Redesigning a minibinder against a Thioclava histidine kinase

The target is a histidine kinase, or possibly one domain of it, from an unclassified Thioclava.

Target sequence: MKASETSNLLLVDPARELPSSLKEISGQAIQVLQYDQITAQKMVKLRPELVLAPLLSERFDILDLAKRLEEFGFTGKLRAYSRPLPNISAIRQEVRAAHPQLDFDIFTLPVDEFRDN

Starting binder: MSEEERKIRERLFKEFMEKVEKYELSEEMKKKIYKVYKDLMAMGLSIEEFQIMLQILRILVEEAMQ

Predicted starting complex, target first:
């Protein structure tokens, strides 16, 4: 059986490639796109049920992504990940209010301390 | 990786496991999570990158449990 390009999961702009063991957790195919590669044609082809993205990046913020996804007909789960920020609740509420058809949530990193050795 | 850097990542993973064990994970899922952990430890990730990978893992585990 050929591998399908249809995917239940789209990962946007990851900093590092995900190991195959991580992709196997959900049992779903994972597709990776940069923000600028997200087009209506790609969304129709991939038909993701879940989109994972950083809350903030140099190319977009989560409101930009939510708007683009909705313009291309996406109504599924959008999950953002972020380091702790003081305005996370306000951001969550703003996105949910602007895009009530999306199942949106934000996950913060489990540890606030950061060390880059 | 230094021993101290390894201990920090072990602590982060322990905290991750405490958060996801509330979902009553199957033994099969626990084995998959441990495999991911071992792969992440081998990738030479910074602490921030490791934390991001654990958050992605948490999201995926929660999706698989729904």
């Amino acid at each position: 059986m050929k591998a399908s390009e249809t995917s239940n999961l789209l990962l946007v702009d990851p900093a590092r490639e995900l190991p195959s063991s991580l992709k196997e957790i959900s049992g779903q195919a994972i597709q990776v796109l940069q923000y600028d590669q997200i087009t209506a044609q790609k969304m129709v082809k991939l038909r993701p049920e879940l989109v994972l993205a950083p809350l903030l990046s140099e190319r977009f913020d989560i409101l930009d992504l939510a708007k683009r996804l909705e313009e291309f007909g996406f109504t599924g789960k959008l999950r953002a990940y972020s380091r702790p920020l003081p305005n996370i609740s306000a951001i969550r509420q703003e996105v949910r209010a602007a895009h009530p058809q999306l199942d949106f949530d934000i996950f913060t990193l489990p540890v606030d301390e950061f060390r880059d050795n | 990786m230094s021993e101290e850097e390894r201990k920090i990542r072990e602590r982060l993973f322990k905290e991750f496991m405490e958060k996801v064990e509330k979902y009553e994970l199957s033994e099969e899922m626990k084995k998959k999570i441990y495999k991911v952990y071992k792969d992440l430890m081998a990738m030479g990730l910074s602490i921030e990158e490791f934390q991001i990978m654990l958050q992605i893992l948490r999201i995926l585990v929660e999706e698989a449990m729904q």

All structures and binding effects here are computed, not measured, and may be mistaken.

1. The combination I33L, E49Y and L60W is worth a look, because it hardly moves predicted binding relative to the parent, the best design so far. In the binder's third helix, Tyr49 trades a salt bridge with target Arg16 for backbone hydrogen bonds to Ala15 and Arg16. Trp60 leaves target Leu22 and lies against Ile25, Ser26 and Ile30, while binder Leu33 stays peripheral. Gains and losses may cancel, and the parent stays.

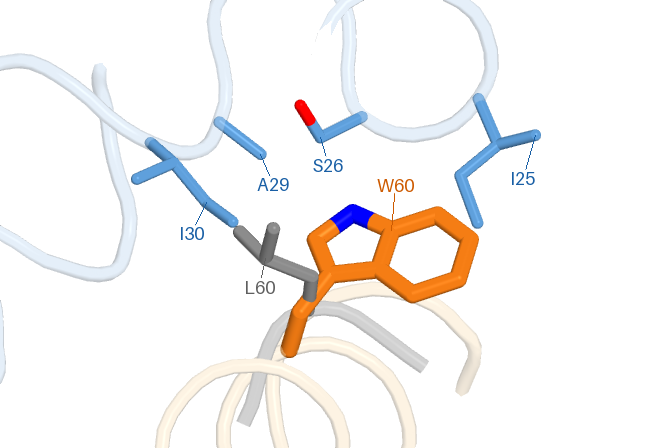
L60W beside target Ile25, Ser26, Ala29 and Ile30, with the old binder laid onto the new pose (old side chain gray, new orange, target blue). The close-ups each come from a single predicted structure, whose polar contacts are dashed; the discussion ignores those that don't recur across predictions.

2. With E15D, I33L and I47D included, the binder is expected to track the parent closely. Binder position 15 has no stable contact as either acid. Leu33 settles against target Ile25, while Asp47 gives up the isoleucine's contact with target Arg115. None is kept.

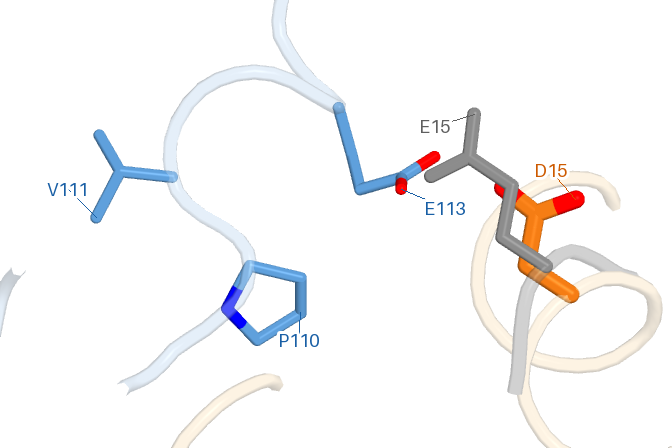
E15D with target Pro110, Val111 and Glu113.

3. Note on K32E: predicted binding stays put. In the binder's second helix, the lysine only grazes target Glu24 and Ile25. Glutamate rests on Ile25 and hydrogen-bonds to the Ser26 backbone, but binder Val36 loses Ile25. The charge reversal seems tolerated, and is not retained.

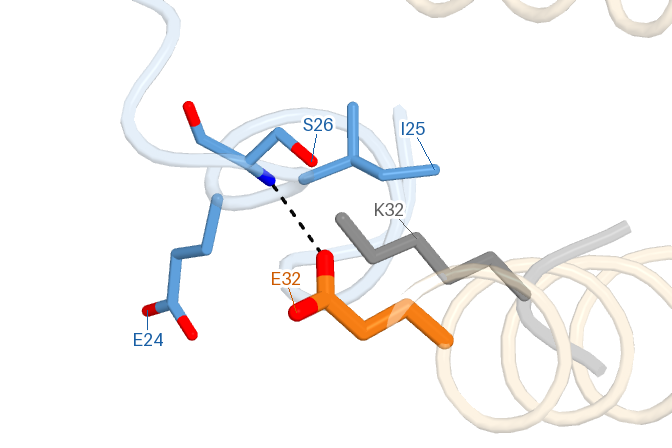
K32E with target Glu24, Ile25 and Ser26.

4. Against the parent, the D39E, M53Y and I59Y variant ties on predicted affinity. Binder Glu39 adds backbone hydrogen bonds to target Ser20 and Ser21, and Tyr53 leaves Leu18 for Pro19 and the Arg16 backbone. Tyr59 exchanges target Leu52 and Phe107 for Leu50. The pose shifts, and the new polar contacts may merely offset lost hydrophobic ones. The parent stays.

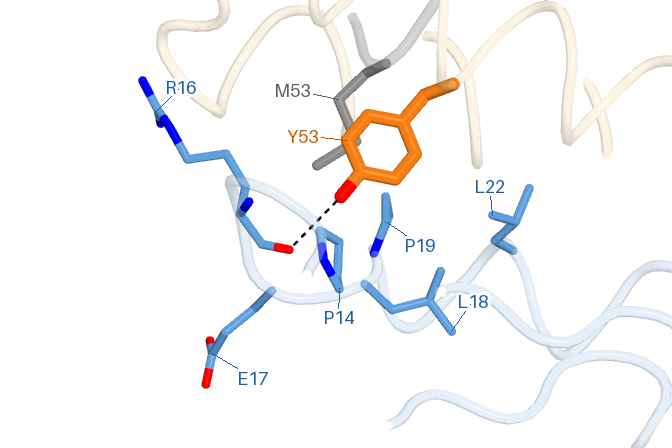
M53Y with target Pro14, Arg16, Glu17, Leu18, Pro19 and Leu22.

5. For K19Q, the prediction is much better binding. In the binder's first helix, the lysine skims target Pro110, and glutamine only brushes Thr108, Leu109 and Pro110. Binder Gln55, however, moves from target Phe107 to nestle against Tyr81, Thr108 and Leu109. The light contacts at position 19 hardly explain so large a gain; removing a positive charge may let this edge seat better. This variant becomes the parent.

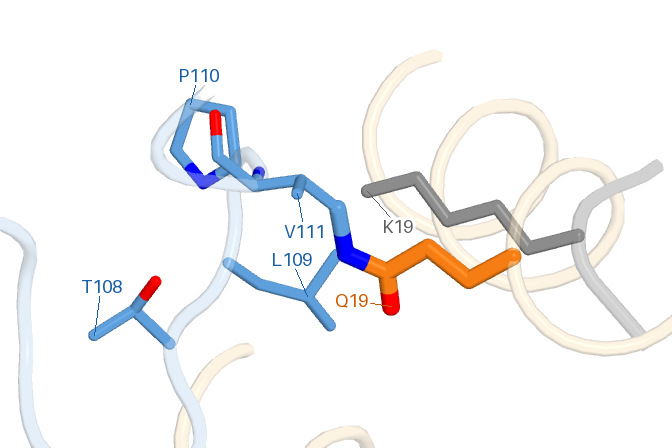
K19Q with target Thr108, Leu109, Pro110 and Val111.

6. Of the parent and the F16L variant, neither is the better predicted binder. The first-helix phenylalanine only just reaches target Leu109, whereas leucine fits against it, and binder Leu12 gains target Pro110. Either hydrophobic side chain appears adequate, so Phe16 stays.

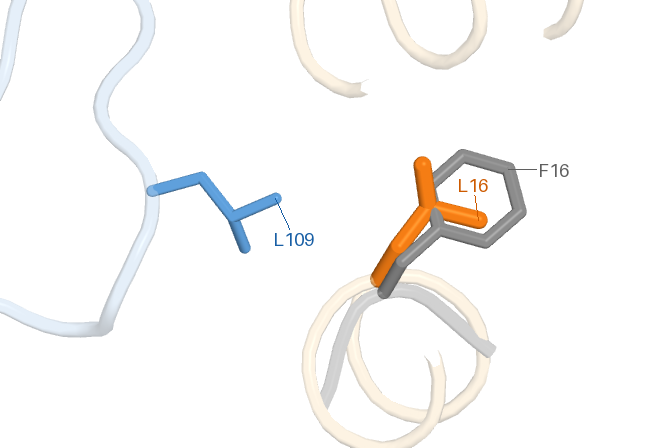
F16L with target Leu109.

7. The combination L57Y, R58E and L60F is worth a look, because it is predicted to impair binding severely. In the parent, binder Leu57 and Leu60 cover target Leu22 and Ile25, while Arg58 lies against Phe107. The variant yields no reliable model of the complex, so its contacts are unknown. Two added rings might crowd the patch, or losing the arginine might matter, but no single change can be blamed. All are dropped.

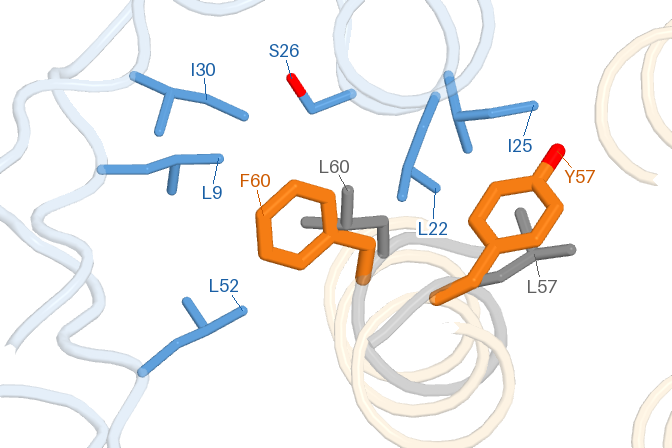
L60F and L57Y laid onto the parent's pose, with target Leu9, Leu22, Ile25, Ser26, Ile30 and Leu52.

8. With Q55L, the binder is expected to perform about as well as the parent. Binder Gln55 touches target Tyr81, Thr108 and Leu109 and hydrogen-bonds to the Ser82 backbone. Leucine cannot make that bond and sits against Tyr81 and Phe107 in a shifted pose. Hydrophobic contact may compensate, and Gln55 stays.

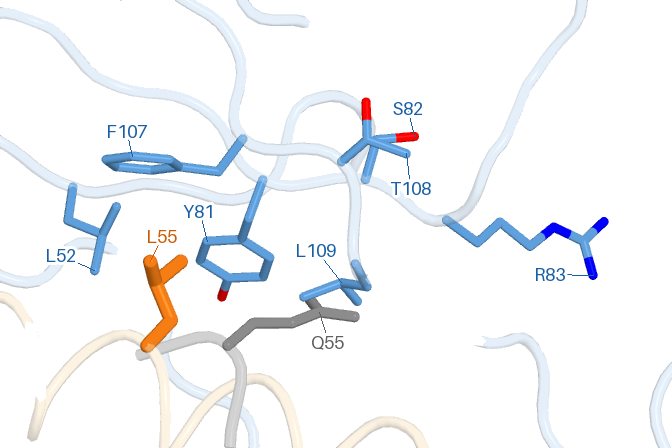
Q55L with target Leu52, Tyr81, Ser82, Arg83, Phe107, Thr108 and Leu109.

9. Note on I52E: predicted binding goes up. The third-helix isoleucine rests on target Tyr81. Glutamate keeps that contact and also reaches Ala15, hydrogen-bonding to its backbone. Binder Ile56 gains target Leu11, and binder Glu63 gains a salt bridge with Arg79. The site plausibly suits a side chain with a carbon stem for the ring and a polar tip for the loop. I52E joins K19Q in the parent.

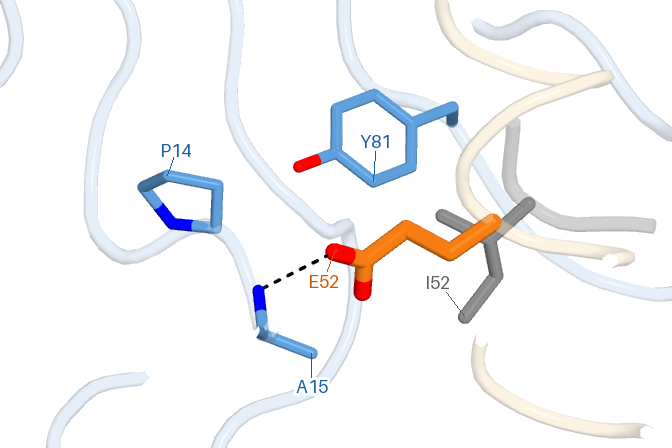
I52E with target Pro14, Ala15 and Tyr81.

10. Against the parent, the Q51E variant comes out level on predicted affinity. Binder Gln51 hydrogen-bonds to the backbone of target Leu109, while glutamate has only glancing contact with Arg83, Leu109 and Pro110. That bond appears dispensable, and the acid forms no salt bridge with Arg83. Gln51 stays.

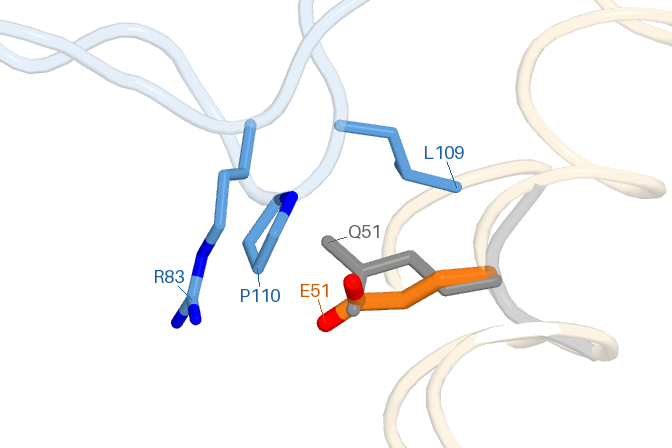
Q51E with target Arg83, Leu109 and Pro110.

11. For M53Q, the prediction is no real difference. Binder Met53 lies against target Arg16 and Leu18. Glutamine instead hydrogen-bonds to the backbone of Arg16 and Glu17 and touches Leu22. This loop seems to accept hydrophobic or polar partners about equally, and Met53 is retained.

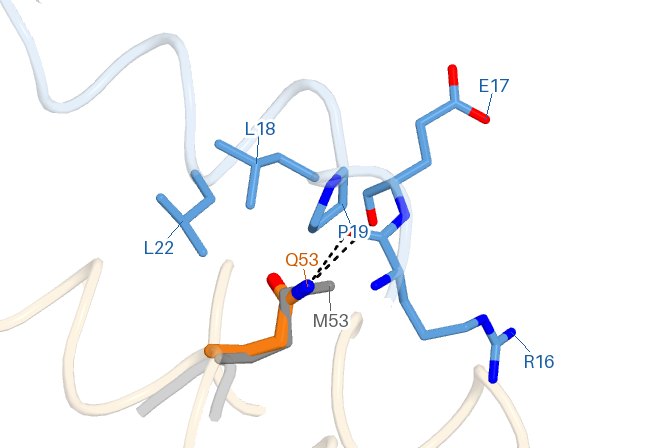
M53Q with target Arg16, Glu17, Leu18, Pro19 and Leu22.

12. Between the parent and the Q19F variant, predicted binding favors neither. In the current parent, binder Gln19 hydrogen-bonds to the backbone of target Thr108; phenylalanine replaces this with contact to Val111. Two very different neutral residues thus serve, suggesting that the earlier gain came from removing lysine. Gln19 stays.

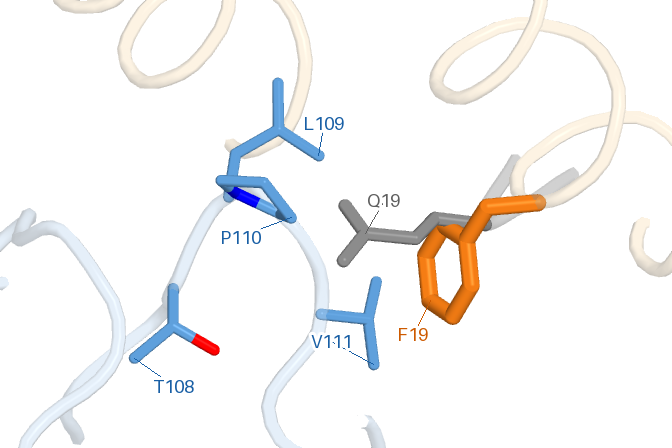
Q19F with target Thr108, Leu109, Pro110 and Val111.

13. E15D on its own is worth a look, because it leaves predicted binding about where it was. Binder Glu15 skims target Leu109 and Pro110, and the shorter aspartate sits against Pro110. This closer contact with the same charge seems to add little, and the parent stays.

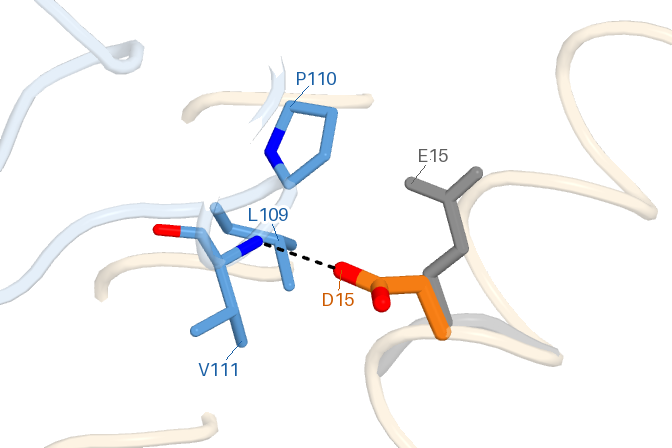
E15D with target Leu109, Pro110 and Val111.

14. With V61T included, the binder is expected to keep pace with the parent. Valine and the similarly shaped threonine both lie at the fringe of target Ile25, where a hydroxyl probably matters little. Binder Gln19 loses its bond to target Thr108 without evident cost. Val61 is retained.

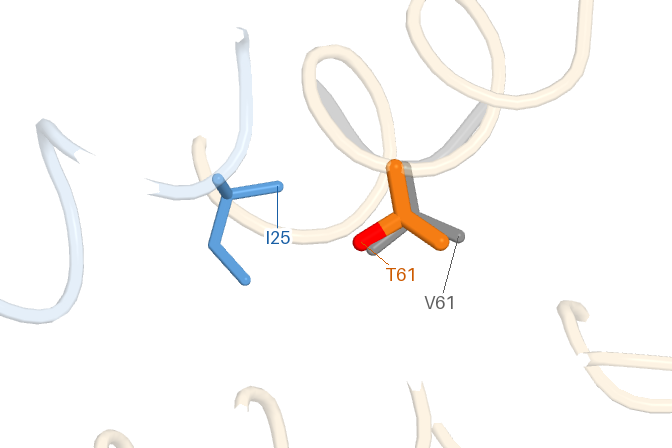
V61T with target Ile25.

15. Note on L12I, K32E and L60V: predicted binding goes down. Binder Ile12 picks up target Phe114, and Glu32 again bonds to the Ser26 backbone. Leu60 fits against target Leu22, Ile25 and Ser26, but the shorter valine loses Leu22 and only grazes the surrounding patch. Since K32E was neutral earlier, underfilling at position 60 is a plausible cause, though it is not isolated. The variant is dropped.

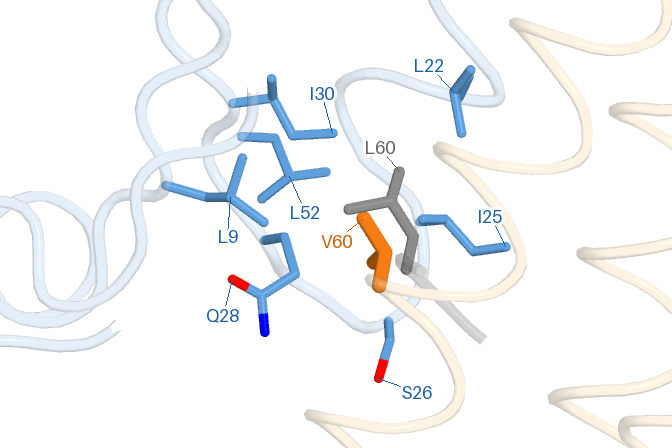
L60V with target Leu9, Leu22, Ile25, Ser26, Gln28, Ile30 and Leu52.

16. Against the parent, the I56M variant loses on predicted affinity. Both third-helix side chains contact target Leu11, Leu18 and Tyr81, but binder Glu52 loses its hydrogen bond to target Ala15. The branched isoleucine may fit this hydrophobic site more snugly than flexible methionine and help position Glu52. Ile56 stays.

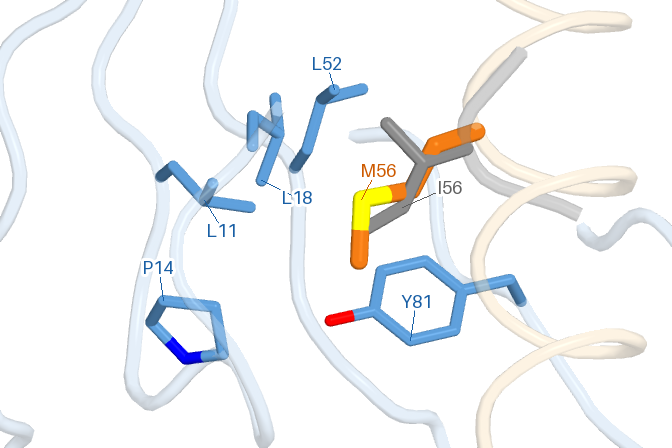
I56M with target Leu11, Pro14, Leu18, Leu52 and Tyr81.

17. For E15Q, the prediction is essentially unchanged binding. Like aspartate, glutamine at binder position 15 rests on target Pro110, which glutamate only brushes. Charge seems unimportant here, and the parent stays.

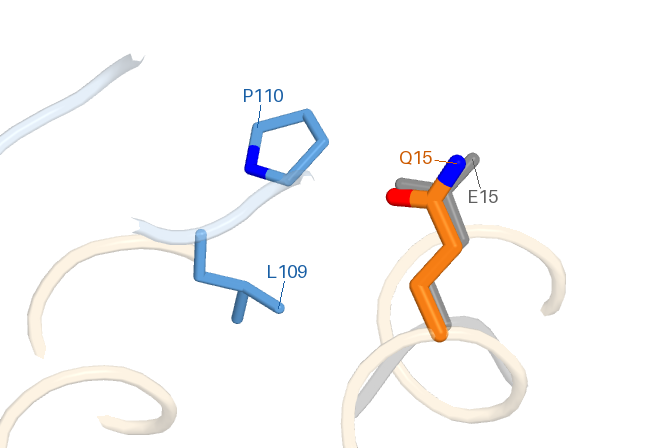
E15Q with target Leu109 and Pro110.

18. Of the parent and the variant with E15D, E62H and A64E, the better predicted binder is the variant. Binder Asp15 again meets target Pro110. His62 keeps the glutamate's contact with target Phe107, now offering a ring. Ala64 hardly reaches target Ile25, whereas Glu64 lies against Ser26 and hydrogen-bonds to the Gly27 backbone. Because E15D alone was neutral, the gain probably involves the other changes, whose effects cannot be separated. All three are kept.

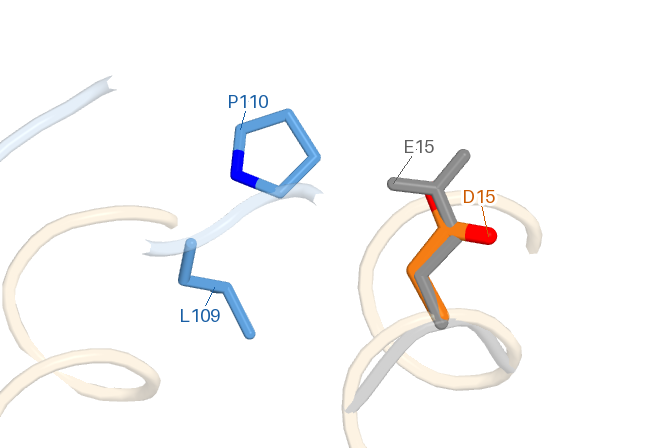
E15D with target Leu109 and Pro110.

The best design carries E15D, K19Q, I52E, E62H and A64E. It is predicted to bind far better than the start, with a confidently modelled interface.

Final binder: MSEEERKIRERLFKDFMEQVEKYELSEEMKKKIYKVYKDLMAMGLSIEEFQEMLQILRILVHEEMQ

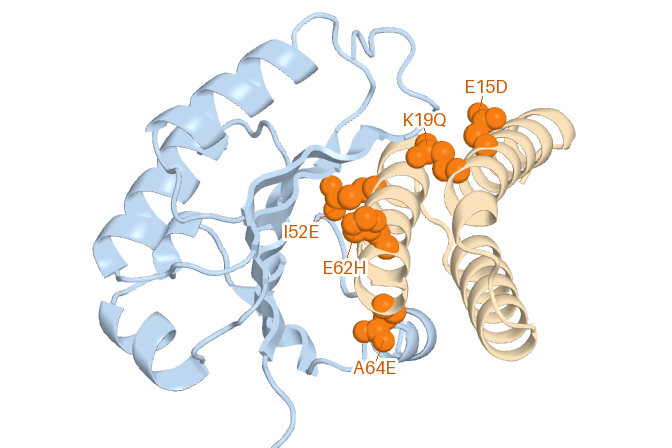
The final complex, with the target pale blue, the binder pale orange and side chains that differ from the start as orange spheres.

For this target, the predictions favor a hydrophobic center supplied mainly by the binder's third helix. Keep Ile56 against target Leu11, Leu18 and Tyr81, and Leu57 and Leu60, supported by Val36, against target Leu22 and Ile25. Binder Ile59 covers target Leu52, Tyr81 and Phe107.

Around that center, they favor glutamate at binder position 52 for the target's Ala15 backbone, and a neutral residue at 19 near target Thr108 to Val111. His62 against target Phe107 and Glu64 at the Gly27 backbone are supported only together, alongside Asp15. Binder Glu49 pairs with target Arg16, and Glu63 with Lys77 and Arg79, although neither is tested alone. Binder positions 15, 16, 32, 51, 53, 55 and 61 tolerate the single changes tried, and an extra hydrogen bond does not reliably help.

The predictions argue against lysine at binder position 19, methionine at 56 and, less certainly, valine at 60. They also disfavor combining L57Y, R58E and L60F, although a large ring at 60 is tolerated in the variant containing tryptophan.